A tyrosine on one of the target's helices sits at the heart of this site, offering both an aromatic ring and a hydroxyl among largely hydrophobic neighbours. The target is the bacterial UPF0145 protein RC1_0146.

Target sequence: MIVSTTGSVPGQDGYQILGVVGGEAVLGTNFLRDMFAGIRDIFGGRSGGYQKAMREAKEHAIDDMVDQAKRMGADAIIGVTLIPYAIASDKDKMLAISASGTAVRFR

Starting minibinder, 64 residues: SEEEEQAAKNQVIIEATAEKLGKIVDDAKESGDPDYEAITIAAHVTLMAVMLTLETPGMVRQWN

Backbone model:
């Protein structure tokens, strides 16, 4: 599956639009318990755990979106956007990444 | 290499941003700001956005 953050794929000039696809992932739970421990201490080079958790969540969100596109018979996903967000309630505070894009088939 | 130089520059930006956002969060906590929780959540989302912006410009790739 070709994934593009642009409106096109090099070498392809015609697309059938199949629809919108998306995926989501939450950052690891062990990391989230320390959300309020001081943001710079999390980065402080102790393990790079924050950056690793974010990269893993990004990959999972894209995997989820790609699986949806594969079920639609897509050749590629164009206009891919990654959006970080938080889910917060009295009991649950989570960081997440959303991936979205347009599934297409080449002519 | 040019890629290694850009990654090092990005890391400096990420670390400087984390330090500044951390100061904002620490000050809110120390002052007993009633919006401390919202400020902390916003700081995390902002830092994630900075990291994603620096890592994913104009990308086309094969995903397996």
């Amino acid at each position: 599956m070709i994934v593009s953050t642009t409106g096109s794929v090099p070498g392809q000039d015609g697309y059938q639009i199949l629809g919108v696809v998306g995926g989501e992932a939450v950052l690891g739970t062990n990391f989230l318990r320390d959300m309020f421990a001081g943001i710079r201490d999390i980065f402080g080079g102790r393990s790079g755990g924050y950056q690793k958790a974010m990269r893993e969540a990004k990959e999972h969100a894209i995997d989820d979106m790609v699986d949806q596109a594969k079920r639609m018979g897509a050749d590629a996903i164009i206009g891919v956007t990654l959006i970080p967000y938080a889910i917060a309630s009295d009991k649950d505070k989570m960081l997440a990444i959303s991936a979205s894009g347009t599934a297409v088939r080449f002519r | 290499s040019e890629e290694e130089e850009q990654a090092a520059k990005n890391q400096v930006i990420i670390e400087a941003t984390a330090e500044k956002l951390g100061k904002i969060v620490d000050d809110a906590k120390e002052s007993g700001d009633p919006d401390y929780e919202a400020i902390t959540i916003a700081a995390h989302v902002t830092l994630m956005a900075v990291m994603l912006t620096l890592e994913t410009p104009g990308m086309v790739r094969q995903w397996n």

The binder lays two helices against the site and pairs a short terminal strand with the target's first strand. Every structure and outcome here is computed, not measured. Each variant is compared with the working design, the best so far, which is initially the starting sequence.

## A18Y

Binder Ala18, in the first helix, rests against target Phe43. What happens with tyrosine in its place?

The variant scores far below the working design and is dropped. No reliable bound arrangement emerges, perhaps because the large, rigid ring cannot fit here.

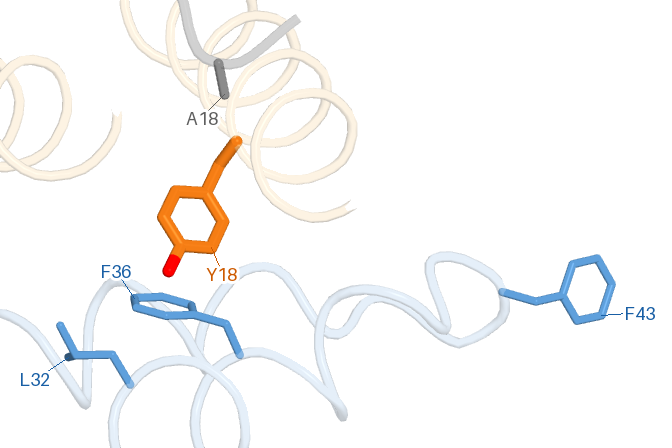
A18Y, with the old side chain in gray, the new one in orange, and target Leu32, Phe36 and Phe43 in blue. The close-ups each come from a single predicted structure, whose polar contacts are dashed; a bond that most other predictions lack is treated as absent in the text.

## Y36L

In the second helix, binder Tyr36 packs against target Phe36 and hydrogen-bonds to its backbone. Can leucine stand in?

This variant is expected to be a much weaker binder, so tyrosine stays. Its placement is uncertain, but the likely problem is that leucine offers neither an aromatic face nor a hydroxyl.

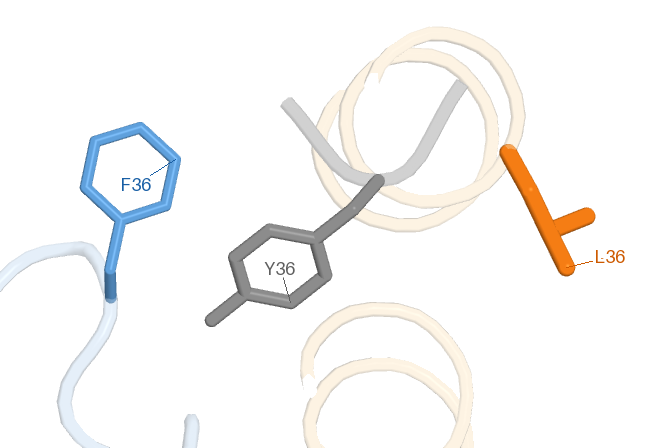
Y36L overlaid on the earlier design's pose, beside target Phe36.

## E37G

Binder Glu37 touches target Phe36 and forms a salt bridge with target Lys93. What does removing its side chain do?

The variant scores about level and is not adopted. Glycine only grazes Phe36, suggesting that the salt bridge is dispensable.

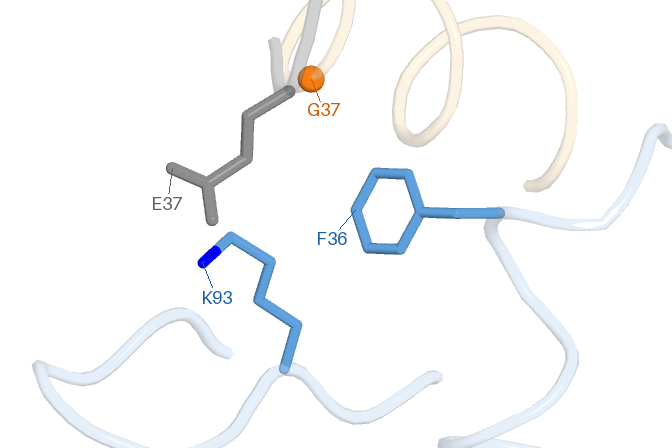
E37G with target Phe36 and Lys93.

## A18L

How does leucine fare in place of binder Ala18, against target Phe43?

Predicted binding hardly changes, and alanine stays. Leu18 meets target Ile42 instead, while binder Glu19 loses its salt bridge, Tyr36 its hydrogen bond and Leu47 its contact with target Phe43. Gains and losses may cancel.

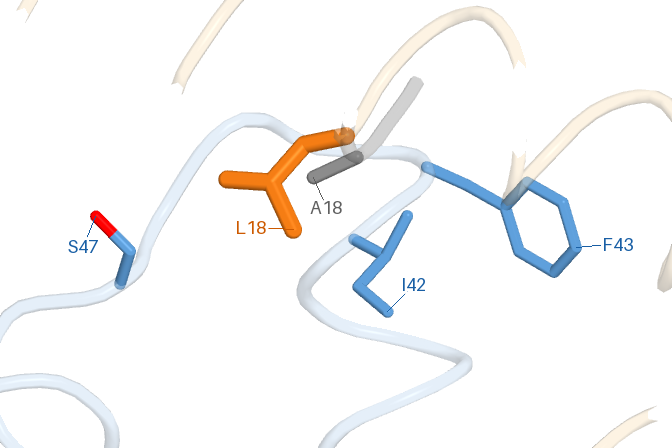
A18L with target Ile42, Phe43 and Ser47.

## H44L

Midway along the second helix, binder His44 nestles among target Met35, Ile39, Tyr50 and Leu95, hydrogen-bonding to Tyr50 and the Met35 backbone. Does leucine suit this pocket?

It scores far below the working design and is discarded. The binder can no longer be placed with confidence, which suggests that the pocket needs histidine's shape or polar atoms despite its oily lining.

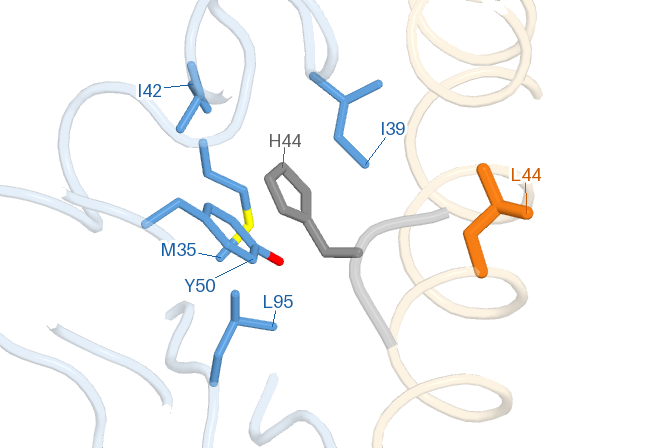
H44L overlaid on the earlier design's pose, with target Met35, Ile39, Ile42, Tyr50 and Leu95.

## H44D

What if aspartate replaces binder His44, with its bonds to target Met35 and Tyr50?

A weaker binder is expected, so histidine remains. Asp44 keeps only the contact with target Leu95, and nearby contacts with target Phe36 loosen. Aspartate is probably too short to bridge the pocket, and its charge costly to bury.

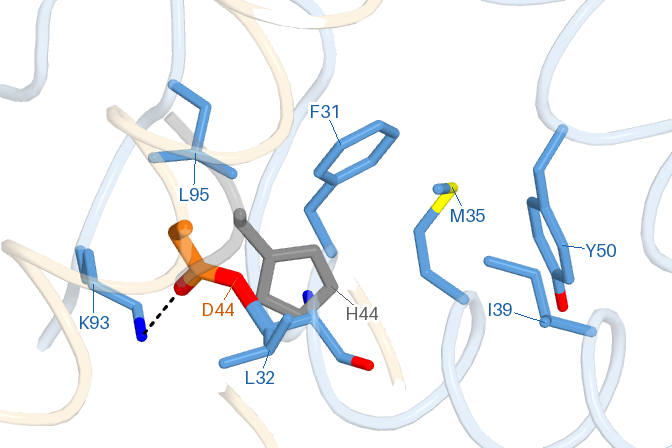
H44D with target residues including Met35, Ile39, Tyr50 and Leu95.

## A18Q

Can polar glutamine take over from binder Ala18 beside target Phe43?

The two designs score about the same, and the swap is left out. Gln18 retains the Phe43 contact and hydrogen-bonds to target Gln51, while binder Met51 shifts from target Phe43 to Arg55. The position seems to accommodate larger side chains if they can bend.

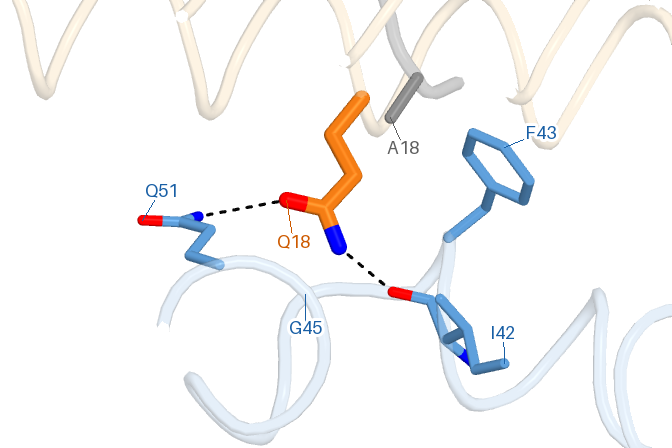
A18Q with target Ile42, Phe43, Gly45 and Gln51.

## M51F

Binder Met51, in the second helix, lies against target Phe43, Tyr50, Gln51 and Met54. What does phenylalanine change?

Expected binding is similar, and methionine is kept. The ring contacts target Gln51, Met54 and Arg55, while binder Met48 loses target Tyr50 and binder Leu52 loses target Met54. Packing appears to be redistributed without net gain.

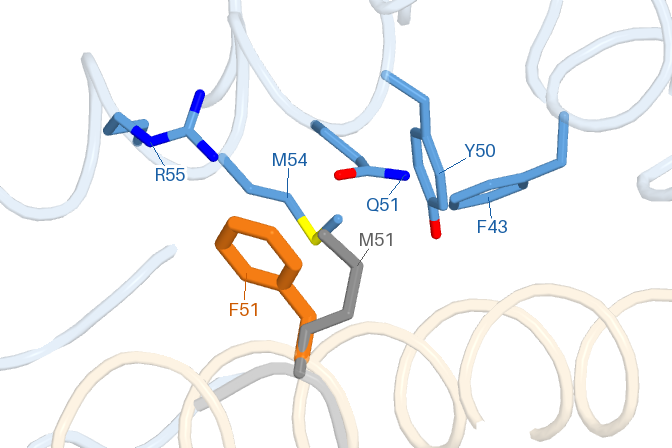
M51F with target Phe43, Tyr50, Gln51, Met54 and Arg55.

## E37I

What follows when binder Glu37, which contacts target Phe36 and Lys93, becomes isoleucine?

The variant scores far below the working design, has no dependable docking position, and is dropped. Since glycine is tolerated, losing the salt bridge cannot be the whole explanation. Isoleucine's branching near the backbone may crowd the site.

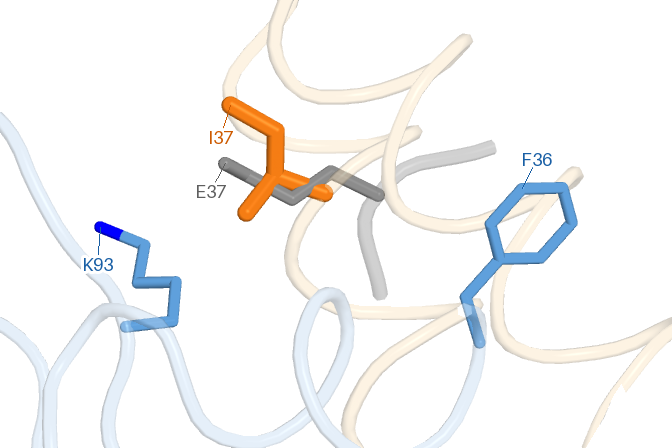
E37I with target Phe36 and Lys93.

## R61I

On the binder's strand, Arg61 hydrogen-bonds to target Val3, backbone to backbone. Does isoleucine make a difference?

It scores about level, so arginine stays. The bond survives, as expected for one that uses no side-chain atoms. Elsewhere, target Lys58 trades its salt bridge with binder Glu55 for a hydrogen bond with binder Thr56.

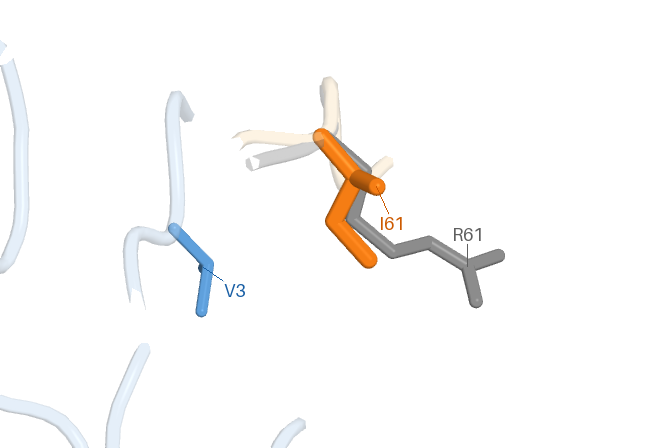
R61I with target Val3.

## E55W

Near the end of the second helix, binder Glu55 forms a salt bridge with target Lys58. How does tryptophan compare?

It scores above the working design and is carried forward. Trp55 spreads across target Gln51, Met54 and Arg55, and binder Ile41 gains contact with target Phe36. Covering these long side chains with a broad ring is probably worth more than the lost charge pair.

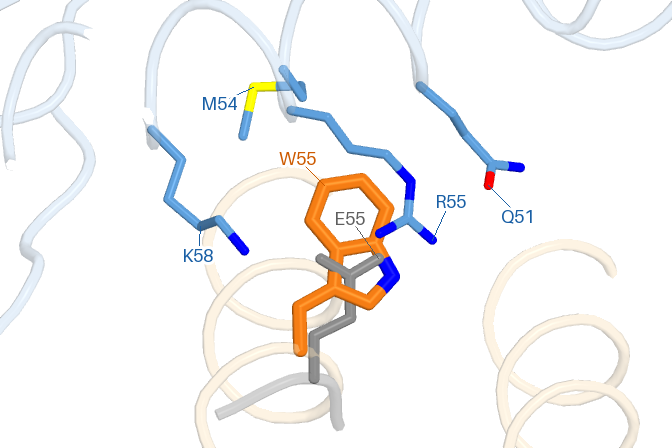
E55W with target Gln51, Met54, Arg55 and Lys58.

## P57A

Binder Pro57, in the loop before the strand, only brushes target Thr5. What does alanine do here?

The variant is expected to be a much stronger binder and becomes the working design. Ala57 still makes little contact, but binder Thr56 gains a backbone hydrogen bond to Thr5. Removing proline's constraint may let the loop settle, though the contacts alone hardly explain so large a gain.

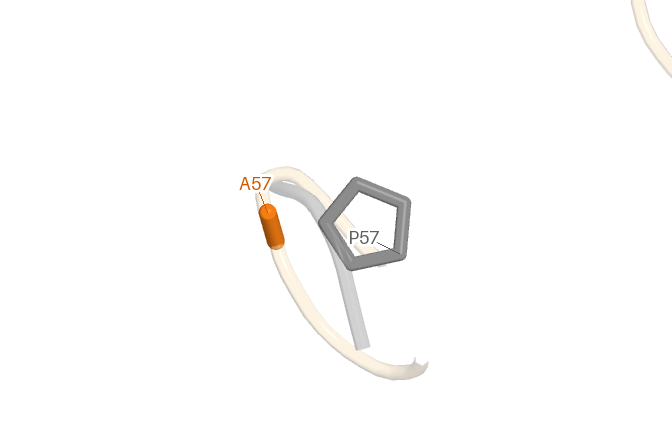
P57A, with no target residue near enough to draw.

## E3K

Binder Glu3, early in the first helix, has no lasting contact with the target. Does reversing its charge matter?

Predicted binding is essentially unchanged, and the swap is not kept. Lys3 also finds no steady partner, the likely reason, although binder His44 picks up a contact with target Phe43.

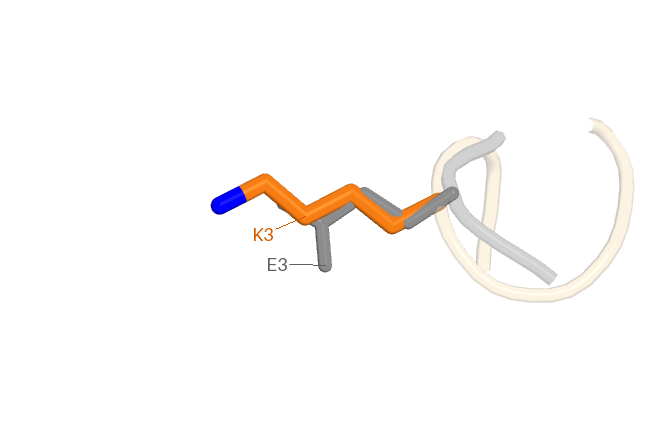
E3K, with no target residue near enough to draw.

## W55R

Binder Trp55 covers target Gln51, Met54 and Arg55. Can arginine do the same job?

The variant scores far below the working design, so tryptophan stays. The new arginine merely skims Gln51. Lost packing probably contributes, as may repulsion from target Arg55 and Lys58.

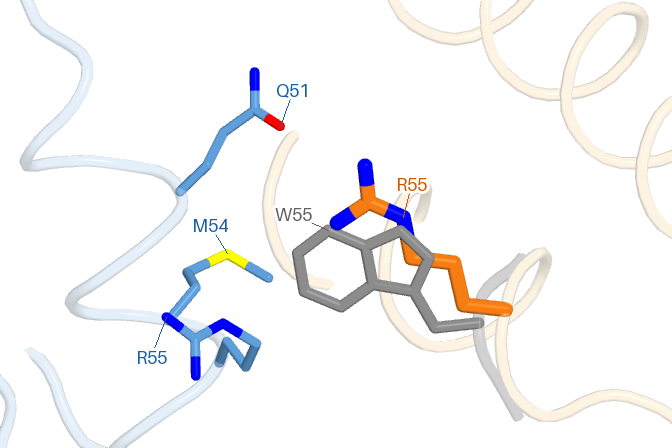
W55R with target Gln51, Met54 and Arg55.

## E19K

Binder Glu19, in the first helix, now leans on target Phe43. What happens with lysine?

Neither stronger nor weaker binding is expected, and glutamate remains. Lys19 makes no consistent contact, and binder Leu52 loses touch with target Leu82. The original Phe43 contact seems to contribute little.

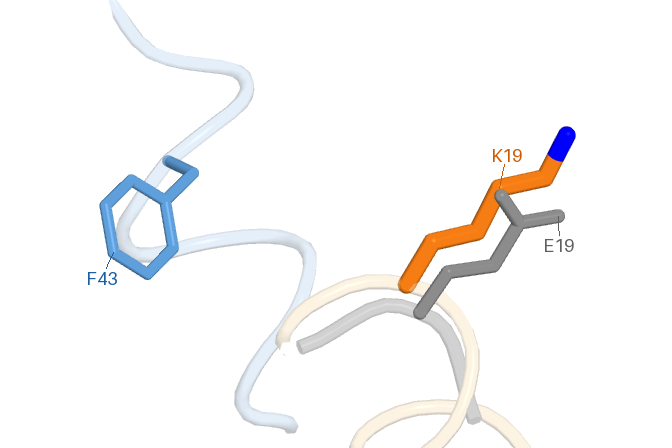
E19K with target Phe43.

## D26T

Further along that helix, binder Asp26 forms a salt bridge with target Arg40. How does uncharged threonine fare?

It scores about the same and is not adopted. Thr26 just grazes target Ile39, binder Leu21 and Ala43 gain contact with target Phe43, and binder His44 shifts from target Ile39 to Ile42. The new packing may offset the missing bridge.

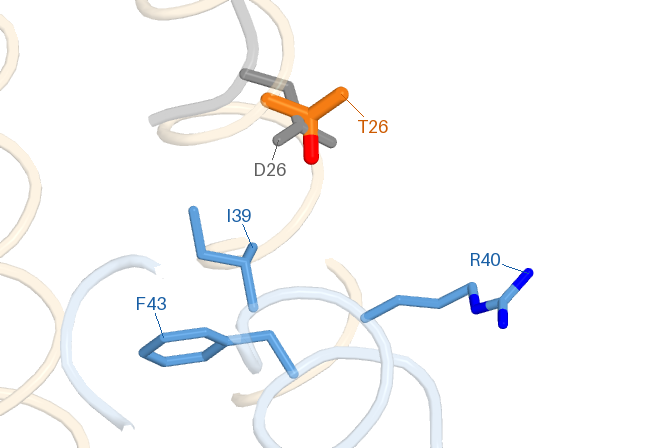
D26T with target Ile39, Arg40 and Phe43.

## What this target wants

The best design carries E55W+P57A and scores far above the start, with a confidently predicted interface.

Final sequence: SEEEEQAAKNQVIIEATAEKLGKIVDDAKESGDPDYEAITIAAHVTLMAVMLTLWTAGMVRQWN

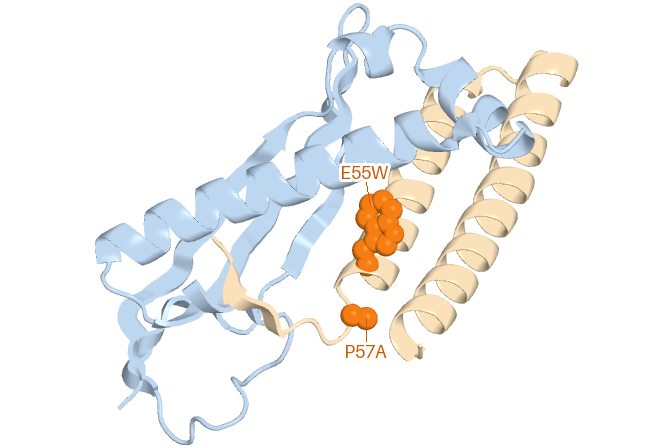
The final complex, with the target in pale blue, the binder in pale orange and the side chains changed by E55W+P57A as orange spheres.

The predictions favor an interface built on the binder's second helix: tyrosine at 36 against target Phe36, histidine at 44 bonding to target Tyr50 and the Met35 backbone, and tryptophan at 55 across target Gln51, Met54 and Arg55. In the following loop, they prefer alanine to proline at 57.

Hydrophobic binder residues Val45, Leu47, Met48, Met51 and Leu52 fill out the helix's contact face. The binder's strand pairs through its backbone and sets Trp63 against target Val3, Glu59, Ile62 and Val66. Of these side chains only Met51 is varied, with phenylalanine doing about as well, so the others' importance is inferred from contacts.

Binder positions 3, 19, 26 and 61 tolerate the swaps tried, and individual salt bridges appear expendable. The predictions disfavor tyrosine at 18, leucine at 36, isoleucine at 37, leucine or aspartate at 44, and arginine at 55.